# A minibinder at the edge of a JAB domain

Start with a tryptophan. It sits on a helix of our target, a JAB domain-containing protein from Actinomycetes, and shares its site with hydrophobic strands and a proline-rich loop. Facing it is a minibinder of 92 residues.

Here is the target: MSHAITMTAAAWDTIRQEVSAVADGAETGGILLGHDLGDTLHVTIAGDPGPNAKRTPDRFLRDRDHAEQLAAQAWEKDRAQWVGEWHTHPATPPVPSPIDLTSYARHLHDPDLNFDRFVSVIIGRDGDNQTGVAGWIITDGAATLVPLRIGELQ

And here is the starting binder: KNNFKEIILYAQKDDVNISLHIKKGEPIKIEFKLTGEIPEDLKKEIKENFKVKDGKLKIEIEPKDIEKLKKIAKKYGLLRNFDEDELKEILK

Here is the predicted structure of the unmutated complex.
């Protein structure tokens, strides 16, 4: 089946800026806001981690108050909803870790969140500072690798 | 109609991971990441067919060289979900 992640240039620029600003070997990340359009999950806003995120070499926990403020602003702007998350893997490939998989299951099965599926964009690195980027559509029991398309929808 | 300016593709086969960054108006950026050592024949083919920039795992190619890339990627089982029509549109 064909699935797609699309993202505005502005949202992608926010991710790139945060990734380039971090050099401490810990994960960084944030929420992704936009619209589930059926044949694509369209991201219009990427959140920064916020001042109270918990960051380690193998885990990123979002600053919940910051993320909620970003979500409220996105809703007011274009009715964007929480559609996923992004984070880095400072020393591993951009493939979901066991920690990531546990978090995905928790979010998909949380009755208050009402996700059928969501986006995970993972930015990986190797030991020579090169970055691999992978877009994943997450469903119950599956993470599906899809192209990441940057630009505008009509 | 959509107006995509950039496509990012990730592909994984055995110990080879490739990230392909295609951006309108720029050379195509290809980044290799390995969980192990790059197969020597792949490394040799990349160096023989492309100019290596910013070290051994980061290259840039011109749009006219995309057919060489597709041939190499197919040989090593990479880029299986590659959309040729979309690529042609962004490279106009």
């Amino acid at each position: 089946m064909s699935h797609a992640i699309t993202m505005t240039a502005a949202a992608w620029d926010t991710i790139r800026q945060e990734v380039s600003a971090v050099a401490d070997g810990a994960e960084t990340g944030g929420i992704l806001l936009g619209h589930d359009l059926g044949d694509t999950l369209h991201v219009t806003i990427a959140g920064d981690p916020g001042p109270n995120a918990k960051r380690t070499p193998d885990r990123f926990l979002r600053d919940r108050d910051h993320a909620e403020q970003l979500a409220a602003q996105a809703w007011e702007k274009d009715r964007a909803q929480w559609v996923g998350e992004w984070h880095t893997h400072p020393a591993t490939p951009p493939v979901p870790s066991p920690i990531d998989l546990t978090s995905y299951a928790r979010h998909l099965h949380d009755p208050d969140l009402n996700f059928d599926r969501f986006v995970s964009v993972i930015i990986g690195r190797d030991g020579d500072n090169q970055t691999g980027v992978a877009g994943w559509i997450i469903t119950d029991g599956a993470a599906t690798l899809v192209p990441l398309r940057i630009g505008e929808l009509q | 109609k959509n107006n995509f300016k950039e496509i990012i593709l990730y592909a994984q086969k055995d110990d080879v991971n490739i990230s392909l960054h295609i951006k309108k108006g720029e050379p195509i950026k290809i980044e290799f990441k390995l969980t192990g050592e790059i197969p020597e024949d792949l490394k040799k083919e990349i160096k023989e067919n492309f100019k290596v920039k910013d070290g051994k795992l980061k290259i840039e190619i011109e749009p006219k060289d995309i057919e060489k890339l597709k041939k190499i990627a197919k040989k090593y089982g990479l880029l299986r979900n590659f959309d040729e029509d979309e690529l042609k549109e962004i490279l106009k």

Every structure and outcome here is predicted by a model, and none is measured. Each mutant is built on the running best and compared with it. Swaps are always in the binder.

## The first strand and its neighbouring loops

At the outset, the binder's first strand makes backbone hydrogen bonds with target L148 and I150. Binder I8 lies against that tryptophan, target W12, while binder Y10 reaches target P94.

We begin with F4Y/A11G, which the model flags as a possible affinity gain. In the binder's opening loop, tyrosine adds a hydroxyl and keeps phenylalanine's neighbours: target T6, R149, I150, G151 and L153. Binder G11 only grazes target L145. Elsewhere, binder K56 gains a salt bridge with target D126, and binder N81 a backbone hydrogen bond to target R149. We cannot divide the credit, and both swaps carry forward.

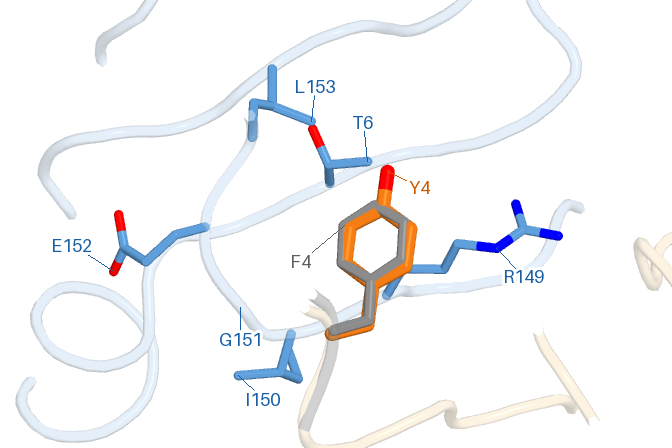
F4Y beside target T6, R149 and L153, with the old side chain gray, the new one orange and target residues blue. Throughout, dashed lines are the polar contacts of just the one model drawn; some don't hold up in repeat predictions, and the text doesn't count them.

For N2L/Y10V, the model expects binding to fall sharply. Binder N2 lies against target L153 and hydrogen-bonds to the backbone of Q154, while binder Y10 covers target P94, A134 and L145. After the swaps, the model cannot place the binder reliably. Valine may be too short to span the ring's patch, though the loop swap could also matter. We keep the running best.

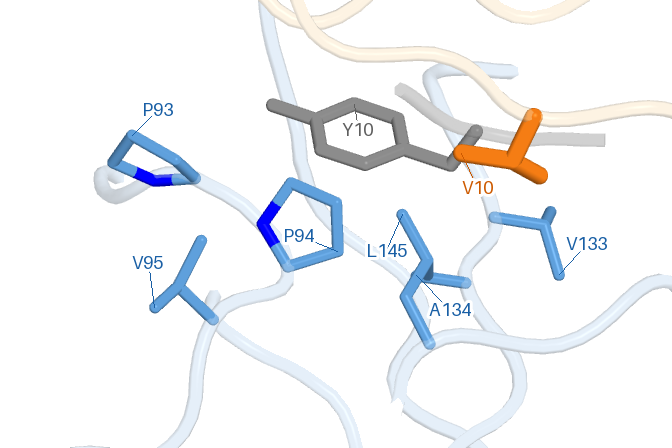
Y10V with target P94, V95, A134 and L145.

Versus the running best, N2S/I8Q is predicted to bind far worse. No trustworthy pose emerges, so we reason from the old one, where binder I8 nestles among target W12, V133 and L148. Glutamine would bring a polar amide into these greasy surroundings. That is a plausible cost, although N2S comes with it. Neither swap stays.

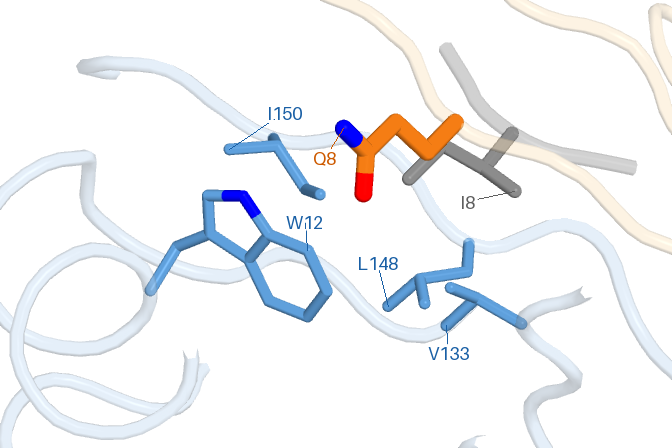
I8Q among target W12, V133, L148 and I150.

The computed result for E6I/N81R is much weaker binding. Before the swaps, binder E6 rests on target I150 and pairs with its backbone, and binder N81, in a later loop, touches target P147 and bonds to R149. Afterwards, the pose is uncertain. An arginine near target R149 might be repelled, or isoleucine might fit the strand pairing poorly. We drop both.

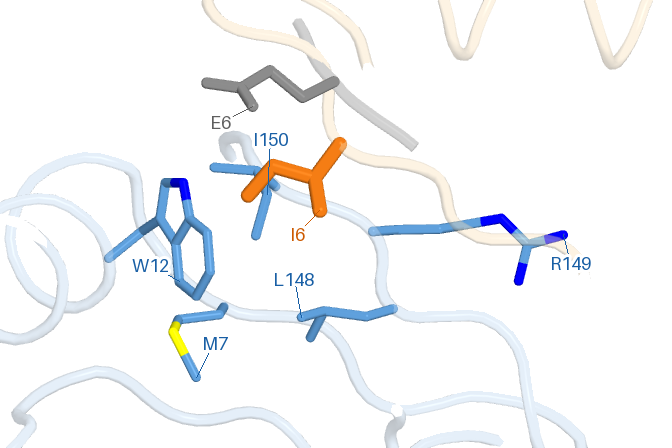
E6I near target W12 and I150, with the mutant laid onto the earlier design's pose.

K5E/I90A draws a flag for a possible gain in predicted affinity. Position 5 reverses its charge but retains its backbone bond to target I150, and position 90, in the binder's third helix, has no lasting target contact either way. Binder N17 now meets target P93, and binder K23 is no longer close to the like charge of target R16. Those changes may outweigh the lost contacts of binder N3 with target E152 and binder Y4 with target G151. This becomes the running best.

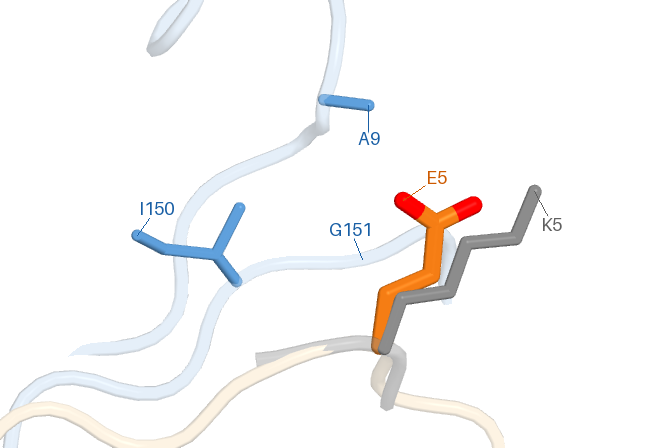
K5E beside target A9, I150 and G151.

With Y4F/Y10H, the model expects binding to drop steeply. In the running best, binder Y4 leans on target R149, and binder Y10 spreads over target P94, V95, A134 and L145. The mutant has no dependable placement. Histidine is smaller and more polar than tyrosine, so perhaps a ring alone is not enough for that patch, but position 4 also loses its hydroxyl. Both tyrosines stay.

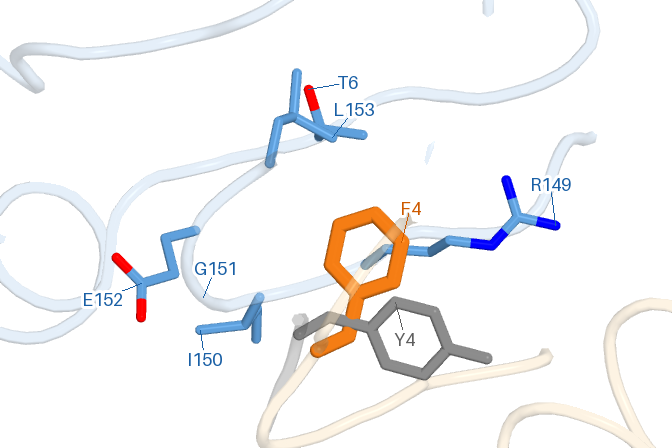
Y4F with target T6, R149 and L153.

## Across the binder's sheet

Against the running best, I7V/D85E binds better in the model. On the first strand, binder I7 only brushes target L148 and R149, whereas the smaller valine settles against R149. Position 85, in the third helix, makes no steady contact before or after, and binder F82 gains contact with target L145. A closer fit is one possible reading. Both swaps go forward.

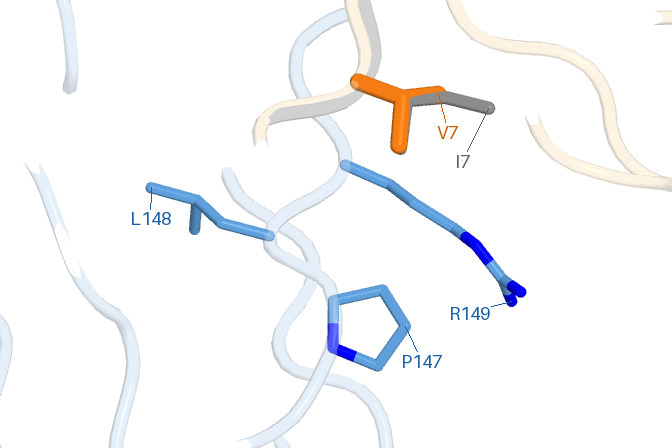
I7V beside target P147, L148 and R149.

For S19N, the computation gives tighter binding, and here a single swap owns the result. Serine, on the binder's second strand, hardly reaches target G132 and V133. Asparagine lies against G132 and hydrogen-bonds to the backbone of V133, so its longer, amide-tipped side chain seems to bridge the gap. Binder N3 also picks up target Q154. This is our new running best.

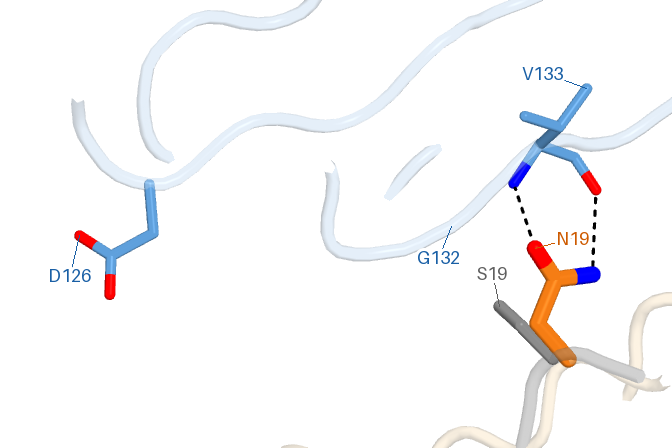
S19N with target D126, G132 and V133.

The flag on V7I/E31K is a possible large loss of predicted affinity. Isoleucine still contacts target R149. On the third strand, binder E31 has no steady partner at this stage, and lysine merely skims target Q130. Nearby, binder K33 gives up its hydrogen bond to the backbone of target Q130 and meets D126 instead, while contacts in the opening loop rearrange. The charge reversal may unsettle that neighbouring lysine. We adopt neither swap.

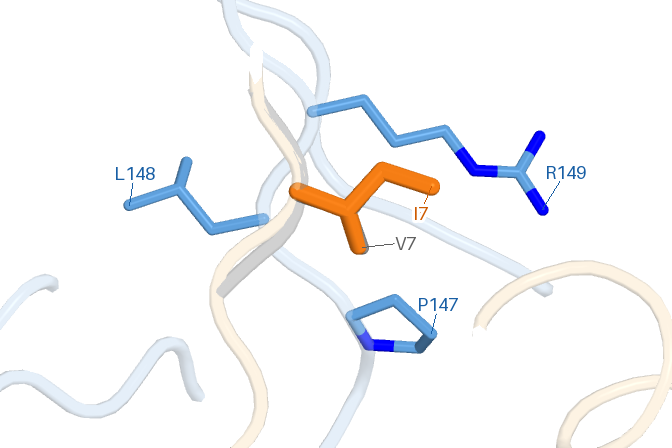
V7I next to target P147, L148 and R149.

For V7I alone, the model expects binding to fall. The contact with target R149 survives, but binder N17 loses target P93 and binder F82 loses target L145. One extra carbon apparently changes how the binder sits, so valine stays. The loss is smaller than with V7I/E31K, which suggests that E31K adds a cost of its own there.

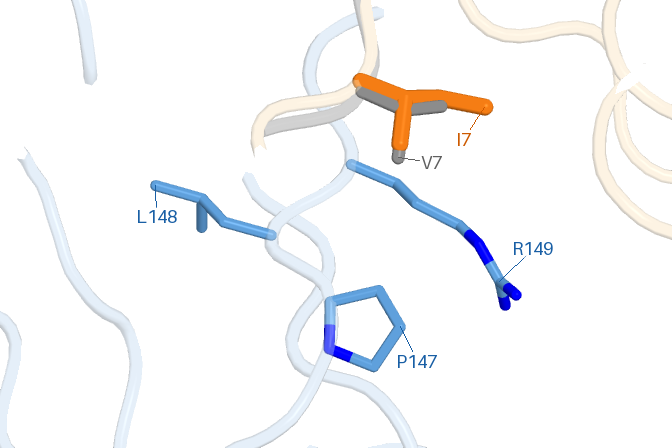
V7I with target P147, L148 and R149.

Compared with the running best, N3S/Y10R is predicted to bind worse. Position 3 trades target Q154 for contact and a backbone bond with L153. Binder R10 keeps target P94 and L145 and forms a salt bridge with D126, but gives up tyrosine's contacts with V95 and A134. Although binder Y4 gains neighbours, binder N17 and N19 lose their hold on the target. The new salt bridge seems not to repay these losses, and we set the mutant aside.

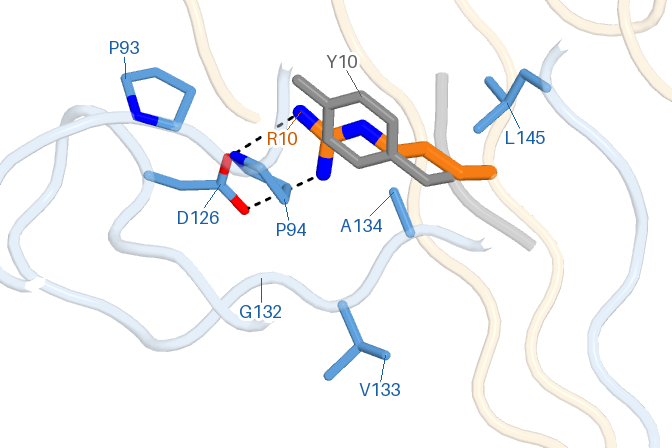
Y10R among target P94, D126, A134 and L145.

## Around target I150 and the binder's second strand

Computed binding for Y4F/E6D is far weaker. Binder F4 touches target T6, I150, G151 and L153 as well as tyrosine's partner, R149. Binder D6 preserves glutamate's contact and backbone bond with target I150, and only binder E5's contact with target G151 disappears. The contacts do not explain so large a drop. The running best stands.

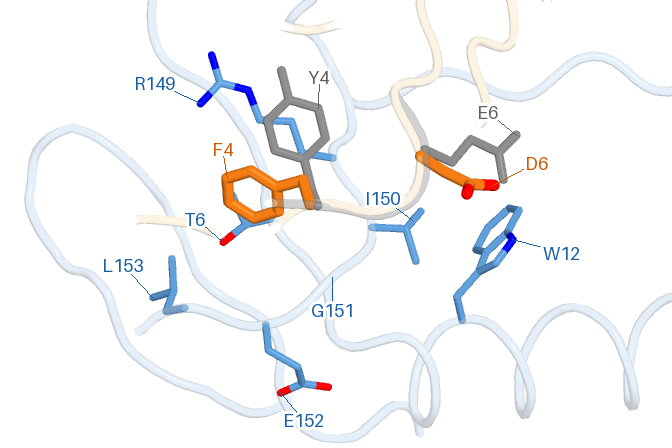
Y4F/E6D with target T6, W12, R149, I150 and L153.

The model flags E5K/N19Q as a possible affinity loss. Lysine keeps the backbone bond to target I150 but touches L153 in place of G151. Glutamine keeps asparagine's bond to target V133 but loses G132, perhaps because it is too long to lie snugly. Binder Y10 also leaves target V95, and binder N17 leaves target P93. Either swap could be responsible, and neither is kept.

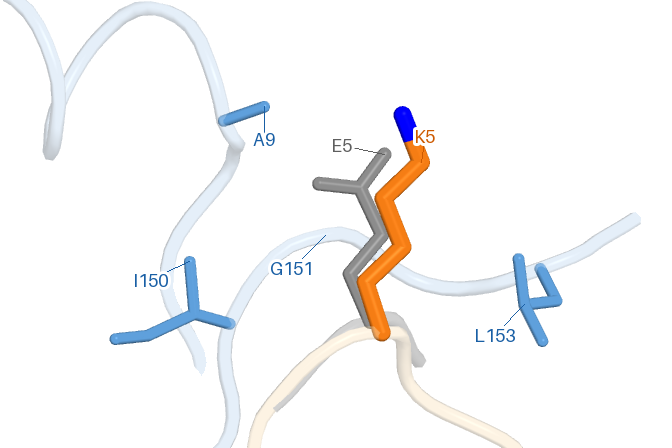
E5K near target A9, I150, G151 and L153.

For Y4F/N19S, binding is expected to fall a long way. Phenylalanine again spreads beyond target R149, while serine only grazes target T131, G132 and V133, without asparagine's hydrogen bond. Binder K33 loses its bond to target Q130, and binder E5 its contact with target G151. Undoing S19N probably accounts for part of this, and the missing hydroxyl may add to it. We discard the pair.

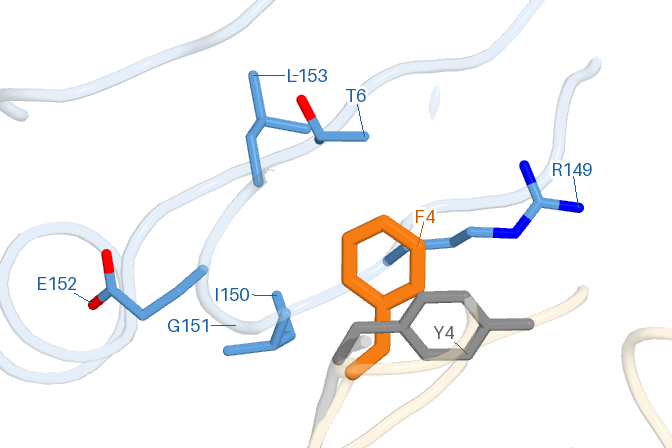
Y4F beside target T6, R149, I150, G151 and L153.

Versus the running best, E5D/H21Y is modelled to bind much worse. The pose shifts. Position 5 loses its backbone bond to target I150 and its contact with G151, and position 21, on the second strand, loses its faint touch on target Q130. Binder V7 leaves target R149, and binder F82 leaves target L145 and V146. Either the shorter acid or the bulkier ring might prompt the move, and neither goes forward.

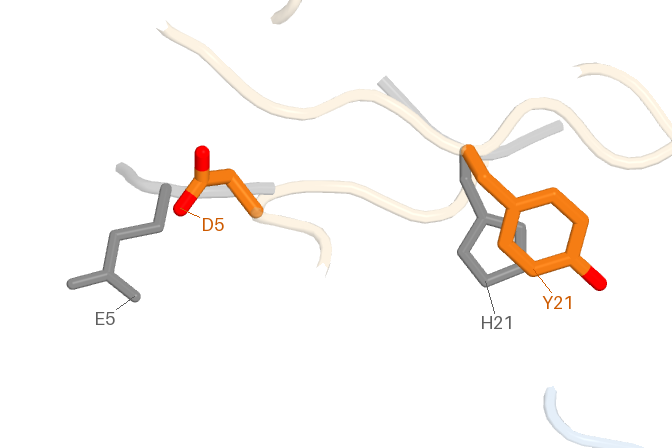
E5D/H21Y with the old binder laid onto the new pose, and no target residue near enough to draw.

For N2Q/E6H, we compute much weaker binding. Binder N2 just brushes target R149, whereas glutamine rests on target L153. Histidine retains glutamate's contact and backbone bond with target I150, but binder K33 loses its bond to target Q130. These changes offer little explanation for the size of the loss. The running best is unchanged.

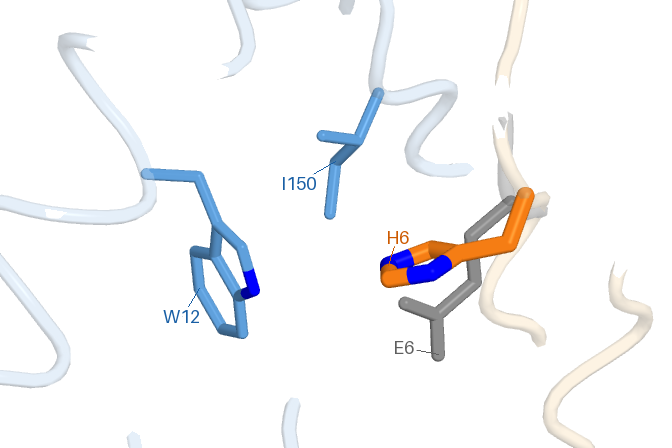
E6H beside target W12 and I150.

## The whole interface

The overall best is the mutant that introduces S19N. It carries F4Y/K5E/I7V/A11G/S19N/D85E/I90A and is predicted to bind far better than the start.

Its sequence is: KNNYEEVILYGQKDDVNINLHIKKGEPIKIEFKLTGEIPEDLKKEIKENFKVKDGKLKIEIEPKDIEKLKKIAKKYGLLRNFDEEELKEALK

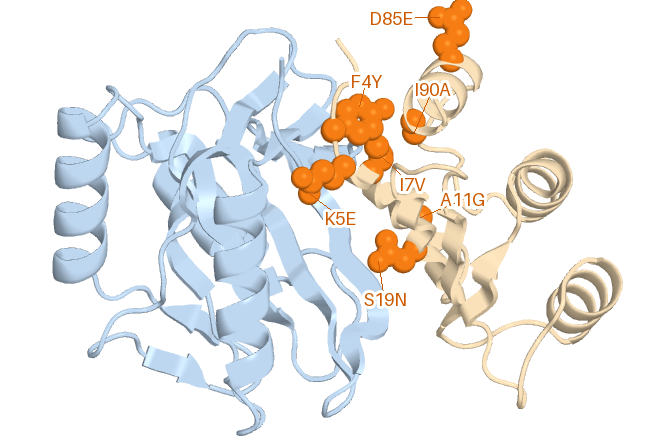
The final complex, with the target pale blue, the binder pale orange and side chains that differ from the start as orange spheres.

So what does this target want? The predictions favor a binder strand that pairs with the backbone of target L148 and I150. Along it, they favor hydrophobic I8 against target W12 and V133, and the broad ring of Y10 across target P94, V95, A134 and L145. Binder N81 and F82 add cover around target L145 to P147. Mutants with glutamine at 8, or valine, histidine or arginine at 10, fare worse, though each carries another swap.

The cleanest evidence concerns side-chain size. The model prefers valine to isoleucine at binder position 7, beside target R149, and asparagine to serine at 19, where the amide reaches the backbone of target V133.

More tentatively, since these swaps come in pairs, it favors tyrosine at binder position 4 and glutamates at 5 and 6, and disfavors lysine at 31. Above all, the predictions caution against treating a conservative swap as free: against this target, even one added carbon can weaken modelled binding.